Mutating an antibody Fv against a gut metagenome protein

The target was a protein containing a serine/threonine protein kinase-related domain, from the human gut metagenome.

Target sequence: MSELSNYIDEYLKTEYTLKSTLKDSVQSSVYLYQKNDSAKQIVKISQKNRNDHVLRRLRGQLHKNTATIYEVCSNDEDVTVLEEYISGATLRHIVEANGGTLKRELAVKYALDICNGLVFIHSLGIIHRDIKPSNIIITEQAKRLS

Starting Fv, numbered sequentially along each chain: VH: EVQLQESGPSLVKPSQTLSLTCSVTGDSITRHFWSWIRKFPGNKLEYMGYIVDKETTFYHPSLKSRISITRDTSKNQHYLQLSSVTTEDTATYYCANLANGYWGEGTLVTVSA VL: DIVLTQSPATLSVTPGDSVSLSCRASQSVSDELHWYQQKSHESPRLLIKYATTLESGIPSRFSGSGSGTDFTLSINSVETEDFGMYFCQQSLPFNRTFGGGTKLEIK

In silico complex, binder last:
């Protein structure tokens, strides 16, 4: 067991309460935590065979159109990430709720926000290869890549 | 160009609360994690903690009962409070954004009767 | 906490010499090891990120190597402006720590 896994679990144990399990499979798990006495939420994501190099480059980098990576650790089996929980509907869900299309003005607005997030990621030397509507969360204030 | 400047009293009495301000110019404090680090006599550096936002902070376990890091986005400032100080808290205090290598000039705080 | 042990504590050299500074971690930090310079009365200056990546604006005579637990900062042909303190720092989750430093001084 990695000592670094213990640090993430120790932090969550004292500051947060497990709220729900969003995914739990052999390959990956996603746990939603809520900060004690607060509405703030954070996710713990563990994935086997995941490359942690990109995640380490994103750690501590804040942009309104990207999900914040707070901390990353890895051990022999998997990579664990503490990540900002973004509340909102996925772009896929919104498109489906609108009959499979978006109005032109809304489509342009979403595309610009996604591009701003991509410019930021590219400025760090990272290429995002999995841009699809289910990976984009629409909030009241900004569109966030995850 | 991003610049960081620490300010606050240079002398604090034992048992009081040390309060420092980091003023940031050249960028918004909402775009970065902000850390406090201190350097003791003898050149030992200690990482104290960081703030991401109002709801998200990390404090070194040895300081957790005495430390608070906060921010005011309207003033573009973040703050360190360290309560119940002793002479062992005498150090030069720095604010920093470690990811980009931004450090303040540092401010010496002496704790003595 | 992860202990970073720097050696030697003091290194006395003449300008033009080439030197290596050591940082050893008490457990693996992968490539999460960074090097700082601090001259008298100045704030720390980041030299090397992630063990080997030279920070923008840092002279090419500085280089870093190593991974896991053993790391080296090398200065090829020391210049008079290089004298001062050198620190390593690890950035694994939450518990960032610094080494005790190496003082580089003129012989």
């Amino acid at each position: 067991m990695s000592e670094l896994s213990n640090y993430i679990d120790e932090y969550l144990k004292t500051e947060y309460t497990l709220k729900s399990t969003l995914k739990d499979s052999v390959q990956s798990s996603v746990y939603l935590y809520q900060k004690n006495d607060s509405a703030k939420q954070i996710v713990k994501i563990s994935q086997k065979n995941r490359n942690d190099h990109v995640l380490r480059r994103l750690r501590g980098q804040l942009h309104k159109n990207t999900a914040t990576i707070y901390e990353v650790c890895s051990n022999d089996e998997d990579v664990t990430v503490l990540e900002e929980y973004i509340s909102g509907a996925t772009l896929r869900h919104i498109v489906e709720a609108n009959g499979g299309t978006l109005k032109r003005e809304l489509a342009v607005k979403y595309a610009l926000d996604i591009c701003n997030g991509l410019v930021f990621i590219h400025s760090l030397g990272i290429i995002h290869r999995d841009i699809k509507p289910s990976n984009i969360i629409i909030t009241e204030q900004a569109k966030r890549l995850s | 160009e991003v610049q960081l400047q620490e300010s606050g009293p240079s002398l604090v009495k034992p048992s009081q609360t040390l309060s420092l301000t980091c003023s940031v110019t050249g960028d918004s404090i909402t775009r970065h994690f902000w850390s406090w680090i201190r350097k003791f006599p003898g050149n030992k550096l200690e990482y104290m903690g960081y703030i991401v936002d109002k709801e998200t902070t990390f404090y070194h376990p040895s300081l957790k009962s005495r430390i608070s890091i906060t921010r005011d986005t309207s003033k573009n400032q973040h703050y360190l409070q360290l309560s119940s100080v002793t002479t062992e808290d005498t150090a030069t205090y720095y604010c920093a954004n470690l990811a980009n290598g931004y450090w303040g000039e540092g401010t010496l705080v002496t704790v003595s009767a | 906490d992860i202990v970073l042990t720097q050696s030697p504590a003091t290194l006395s050299v003449t300008p033009g010499d080439s030197v290596s500074l050591s940082c050893r971690a008490s457990q693996s930090v992968s490539d999460e090891l960074h090097w700082y310079q601090q001259k008298s009365h100045e704030s720390p200056r980041l030299l090397i990120k992630y063990a080997t990546t030279l920070e923008s604006g840092i002279p090419s005579r500085f280089s870093g190597s190593g991974s896991g637990t053993d790391f080296t900062l090398s200065i090829n042909s020391v210049e008079t402006e290089d004298f001062g303190m050198y620190f390593c720092q690890q950035s694994l989750p939450f518990n960032r720590t610094f080494g005790g430093g190496t003082k580089l001084e003129i012989k």

All structures and effects described here are predictions from a structural model, unverified by experiment.

Trial 1. VH p.Phe33Tyr (CDR-H1) was paired with VH p.Ala99Leu (CDR-H3). Phe33 had rested against target Gly60, Leu62, Thr68 and Tyr70, while Ala99 grazed target Gln61. The predicted outcome was essentially no change in affinity. Tyr33 hydrogen-bonded to the backbone of target Ile69 and Tyr70, and Leu99 met target Gly60. Losing the Thr68 contact and the bond from VL Ser91 to target Arg59 may have offset these gains. The starting design remained the baseline.

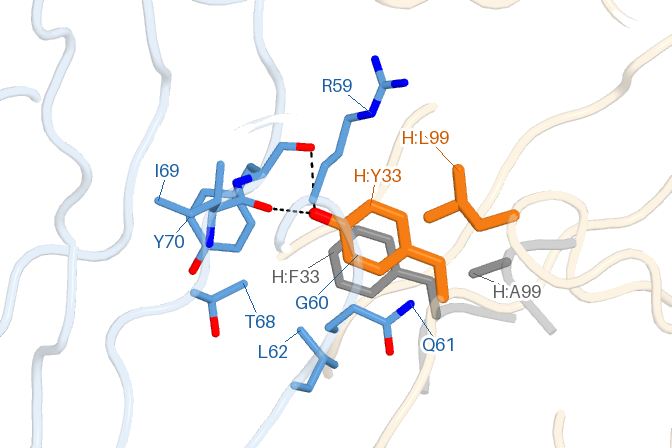
VH p.Phe33Tyr and p.Ala99Leu near target Gly60, Leu62 and Tyr70, with old side chains gray, new ones orange and target residues blue. Dashes in these pictures mark polar contacts in a single prediction; the description keeps to bonds found in a majority of the models.

Trial 2. VL p.Ser30Gln lengthened a CDR-L1 residue that had no lasting target contact. It made for a binder of about the same predicted strength and was not kept. Gln30 reached target Arg56, but an exposed hydrogen bond probably offered little advantage over bonding to water.

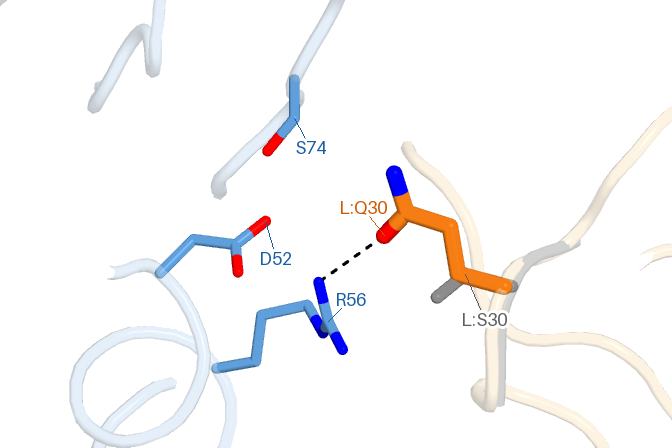
VL p.Ser30Gln with target Asp52, Arg56 and Ser74.

Trial 3. VH p.Arg31Gly (CDR-H1) came with VL p.Tyr50Asn (CDR-L2). Arg31 had brushed target Leu62, and Tyr50 lay at the fringe of target Arg56 and Arg59. Together, the mutations impaired predicted binding and were dropped. Gly31 still skimmed Leu62, whereas Asn50 made no consistent contact. Losing an aromatic ring beside the arginines or loosening CDR-H1 with glycine could each have been responsible.

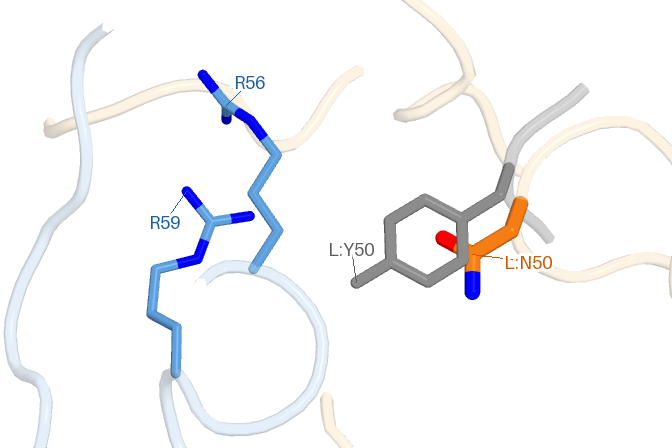
VL p.Tyr50Asn with target Arg56 and Arg59.

Trial 4. VH p.Thr30Ser (CDR-H1) accompanied VH p.Phe58Met (CDR-H2). Thr30 had lightly touched target Leu62, and Phe58 leaned on target Tyr11. Next to the baseline, the variant was predicted to bind about equally well and was not adopted. Both contacts persisted, and VH Glu55 gained a backbone hydrogen bond with target Lys35. Methionine apparently supplied enough nonpolar surface to stand in for the ring.

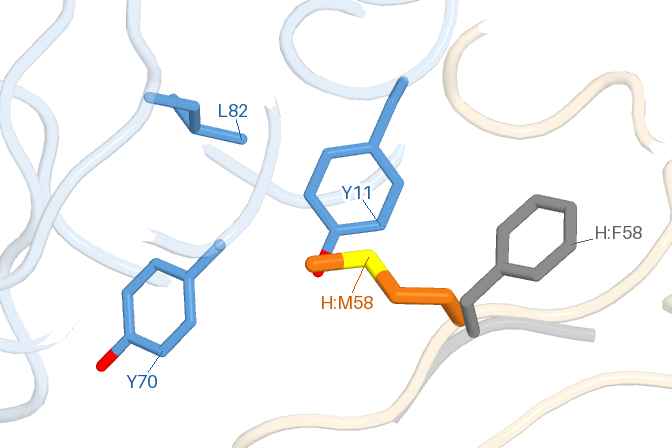
VH p.Phe58Met with target Tyr11, Tyr70 and Leu82.

Trial 5. VH p.Val52Leu enlarged a CDR-H2 residue that sat against target Leu62 and Tyr70. The predicted result was a loss of affinity, so valine stayed. Leucine touched the same partners, leaving the loss unexplained by contacts alone. The site may suit a compact, beta-branched side chain.

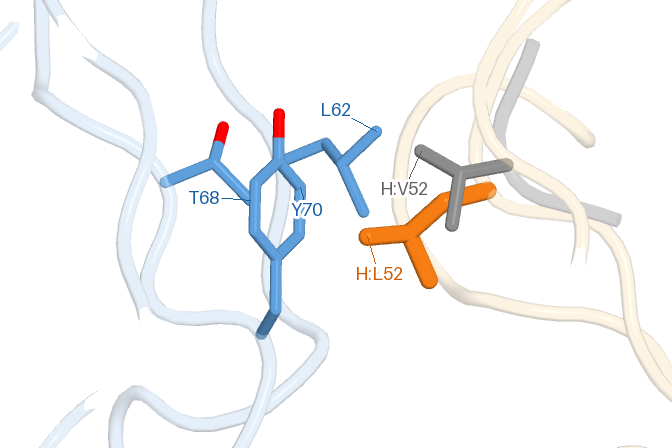
VH p.Val52Leu with target Leu62, Thr68 and Tyr70.

Trial 6. VH p.Phe33Met and VL p.Phe94Asp replaced two aromatic residues. Phe33 had covered target Gly60, Leu62, Thr68 and Tyr70, while Phe94, in CDR-L3, nestled against target Tyr7, Ile8, Tyr11 and Glu71. The pair made for a far worse predicted binder and was discarded. No reliable binding arrangement emerged. Aspartate plausibly suited neither the nonpolar helix face nor the acidic Glu71, though the methionine may also have contributed.

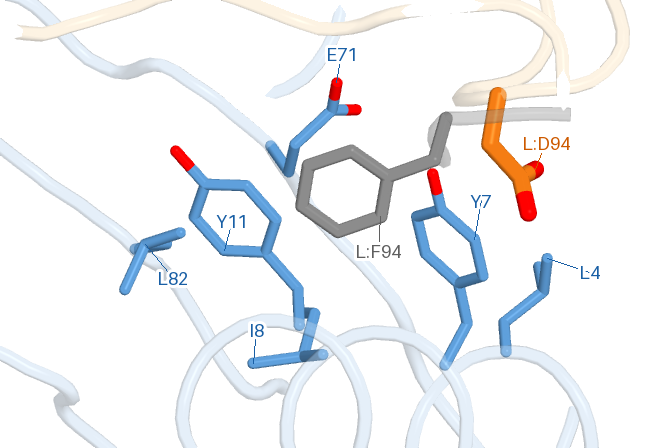
VL p.Phe94Asp with target Tyr7, Ile8, Tyr11 and Glu71.

Trial 7. VL p.Glu32Asp (CDR-L1) was combined with VL p.Asn95Leu (CDR-L3). Glu32 had formed salt bridges with target Arg56 and Arg59, and Asn95 only grazed target Tyr7. When introduced, the mutations improved predicted binding, and both entered the baseline. Asp32 kept the Arg59 bridge and still lay against Arg56, while Leu95 packed against Tyr7. VL Tyr50 also engaged Arg56, and VL Asp31 hydrogen-bonded to target His53. Added nonpolar contact and a better fit around Arg56 were both plausible causes, but neither mutation was tested alone.

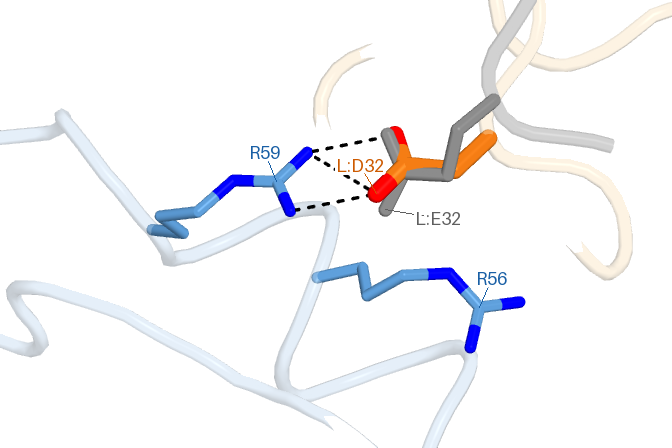
VL p.Glu32Asp with target Arg56 and Arg59.

Trial 8. VL p.Ser30Gln was tried on the new baseline, where Ser30 brushed target Asp52 and Arg56. The variant was predicted to bind about as well, and serine was retained. Gln30 hydrogen-bonded to target Arg56 and Ser74, but VH Val52 lost target Leu62 and VH Lys64 lost its bond to target Thr14. Extra polar contacts here again seemed to bring little net benefit.

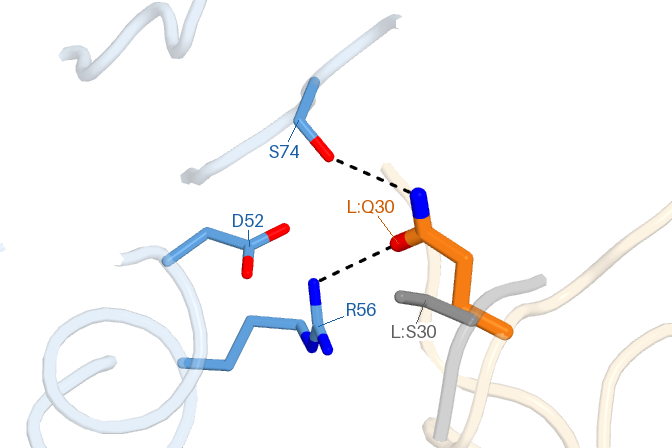
VL p.Ser30Gln with target Asp52, Arg56 and Ser74.

Trial 9. VH p.Val52Arg was joined by VL p.Asp32Ser. Val52 had contacted target Leu62 and Tyr70, while Asp32 touched target Arg56 and paired with Arg59. The prediction was a large loss of affinity, and both were rejected. The model could not place this antibody with confidence. A long, charged residue probably fitted poorly where even leucine had been unfavorable, although the serine's share was unknown.

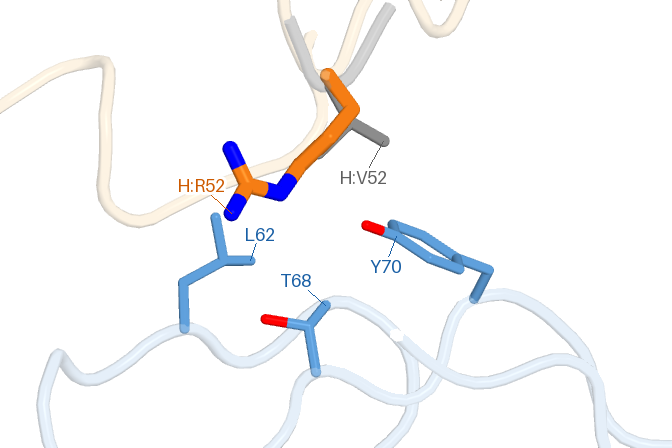
VH p.Val52Arg with target Leu62, Thr68 and Tyr70.

Trial 10. VH p.Arg31Lys exchanged basic residues at a position that just reached target Leu62. It left the predicted strength of the binder about unchanged and was set aside. Lysine made the same glancing contact, suggesting that arginine's guanidinium group mattered little.

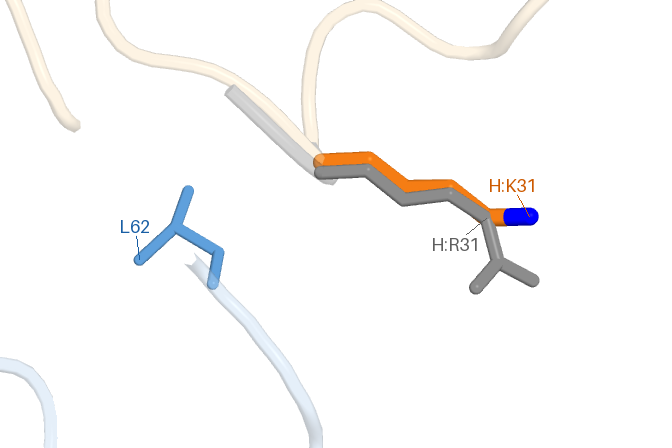
VH p.Arg31Lys with target Leu62.

Trial 11. VL p.Asp32Leu removed the carboxylate that lay against target Arg56 and formed a salt bridge with Arg59. The mutation improved predicted binding and was carried forward. Leu32 instead packed against Cys73, on a target strand. VH Arg31 gained a backbone-to-backbone hydrogen bond with target Leu62, VH Phe33 reached target Arg59, and VH Pro61 met target Tyr11. Several contacts disappeared, including the salt bridge from VH Lys64 to target Glu15. Nonpolar packing and an adjusted pose apparently outweighed the lost charge pairs.

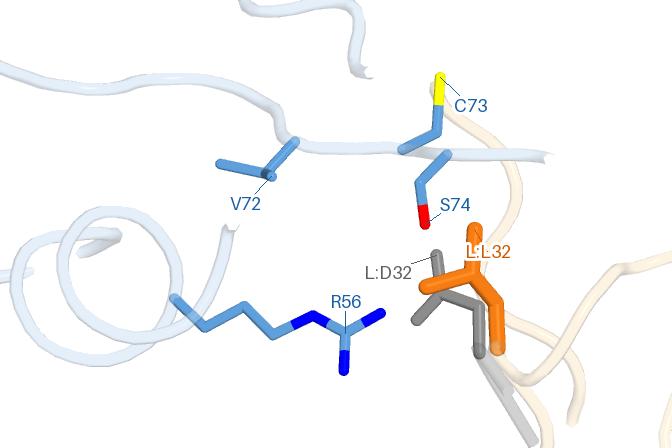
VL p.Asp32Leu, with the old binder laid onto the new pose, beside target Arg56, Val72, Cys73 and Ser74.

Trial 12. VL p.Leu32Asp was paired with VL p.Thr53Glu (CDR-L2). Leu32 had rested on target Cys73, and Thr53 had no stable partner. Compared with the baseline, the variant was predicted to bind similarly and was not taken up. Asp32 formed salt bridges with target Arg56 and Arg59, and Glu53 formed one with target Arg57. Since aspartate alone had fared worse than leucine, Glu53 probably made up the difference.

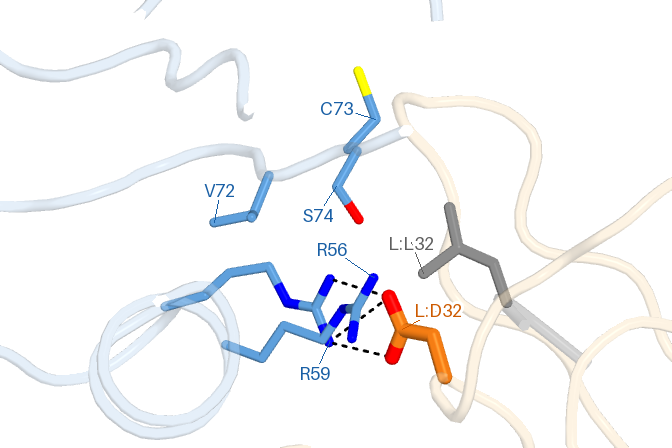
VL p.Leu32Asp with target Arg56, Arg59 and Cys73.

Trial 13. VH p.Phe58Glu came with VL p.Pro93Lys (CDR-L3). Phe58 had packed against target Tyr11, Tyr70 and Leu82. Pro93 had touched target Tyr7, Ile8, Glu71 and Cys73, with a backbone hydrogen bond to Tyr7. Predicted affinity fell sharply, and the baseline stood. No dependable pose was found. Both mutations put charge against largely nonpolar surfaces, and losing proline may also have relaxed the loop, so either could have caused the drop.

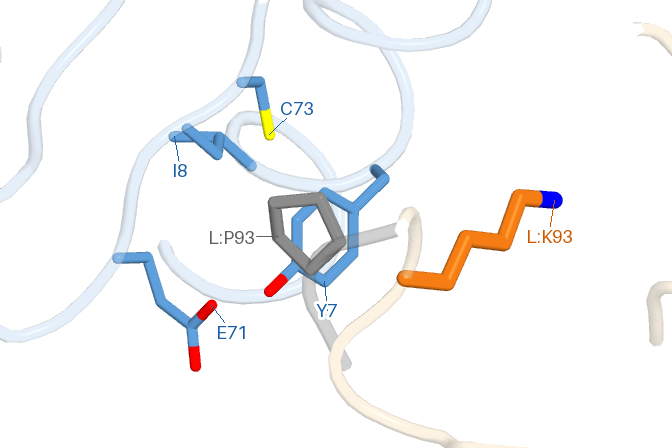
VL p.Pro93Lys with target Tyr7, Ile8, Glu71 and Cys73.

Trial 14. VH p.Arg31Lys was revisited, with Arg31 now hydrogen-bonded to target Leu62 through both backbones. It made for a binder of much the same predicted affinity and was not kept. Lys31 preserved the bond, as expected for a main-chain interaction. Elsewhere, VL Leu92 gained target Leu4, while VL Pro93 lost target Tyr7.

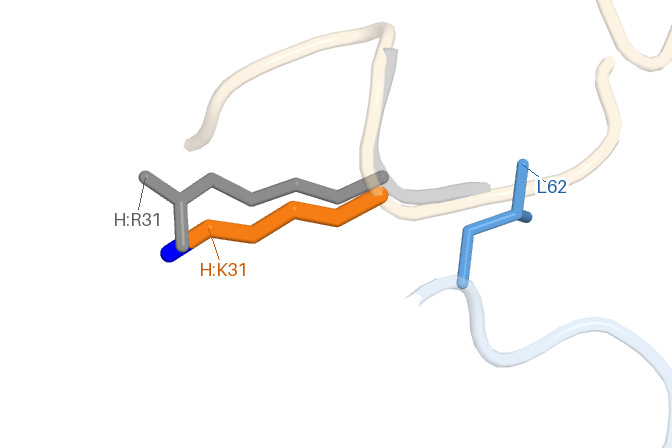
VH p.Arg31Lys with target Leu62.

The best design came from trial 11 and carried VL p.Glu32Leu and p.Asn95Leu relative to the start. It was predicted to bind far better than the starting Fv, with moderate confidence in the modelled interface.

Final sequence: VH: EVQLQESGPSLVKPSQTLSLTCSVTGDSITRHFWSWIRKFPGNKLEYMGYIVDKETTFYHPSLKSRISITRDTSKNQHYLQLSSVTTEDTATYYCANLANGYWGEGTLVTVSA VL: DIVLTQSPATLSVTPGDSVSLSCRASQSVSDLLHWYQQKSHESPRLLIKYATTLESGIPSRFSGSGSGTDFTLSINSVETEDFGMYFCQQSLPFLRTFGGGTKLEIK

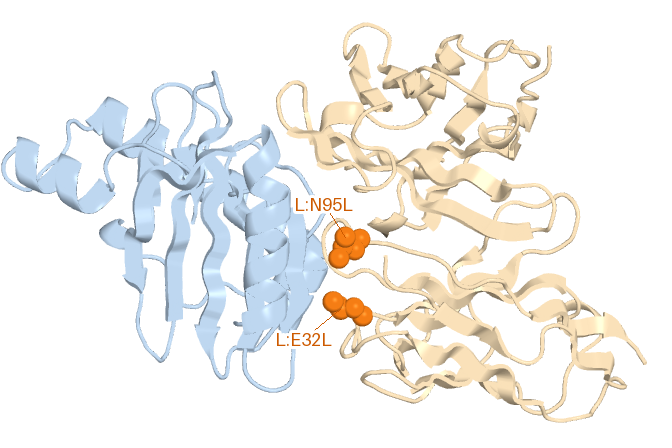
The final complex, with the target pale blue, the binder pale orange and side chains that differ from the start as orange spheres.

Overall, the predictions favored nonpolar coverage of this target. VL Pro93, Phe94 and Leu95 covered the helix bearing target Tyr7, Ile8 and Tyr11, and VL Leu32 met target Cys73. VH Phe33, Val52 and Phe58 gathered around target Tyr70. An aromatic ring suited VH 33, compact valine suited VH 52, and phenylalanine or methionine served at VH 58.

Polar contacts completed the interface, though these residues were never varied: VH Tyr50 and VL Arg96 held target Glu71, VH Glu55 and Thr56 engaged target Ser38 and Lys40, and VL Asp31 paired with target Arg56. The predictions argued against enlarging VH 52 and, from paired mutations only, against removing the ring of VL Tyr50 or placing charge at VH 52, VH 58, VL 93 or VL 94.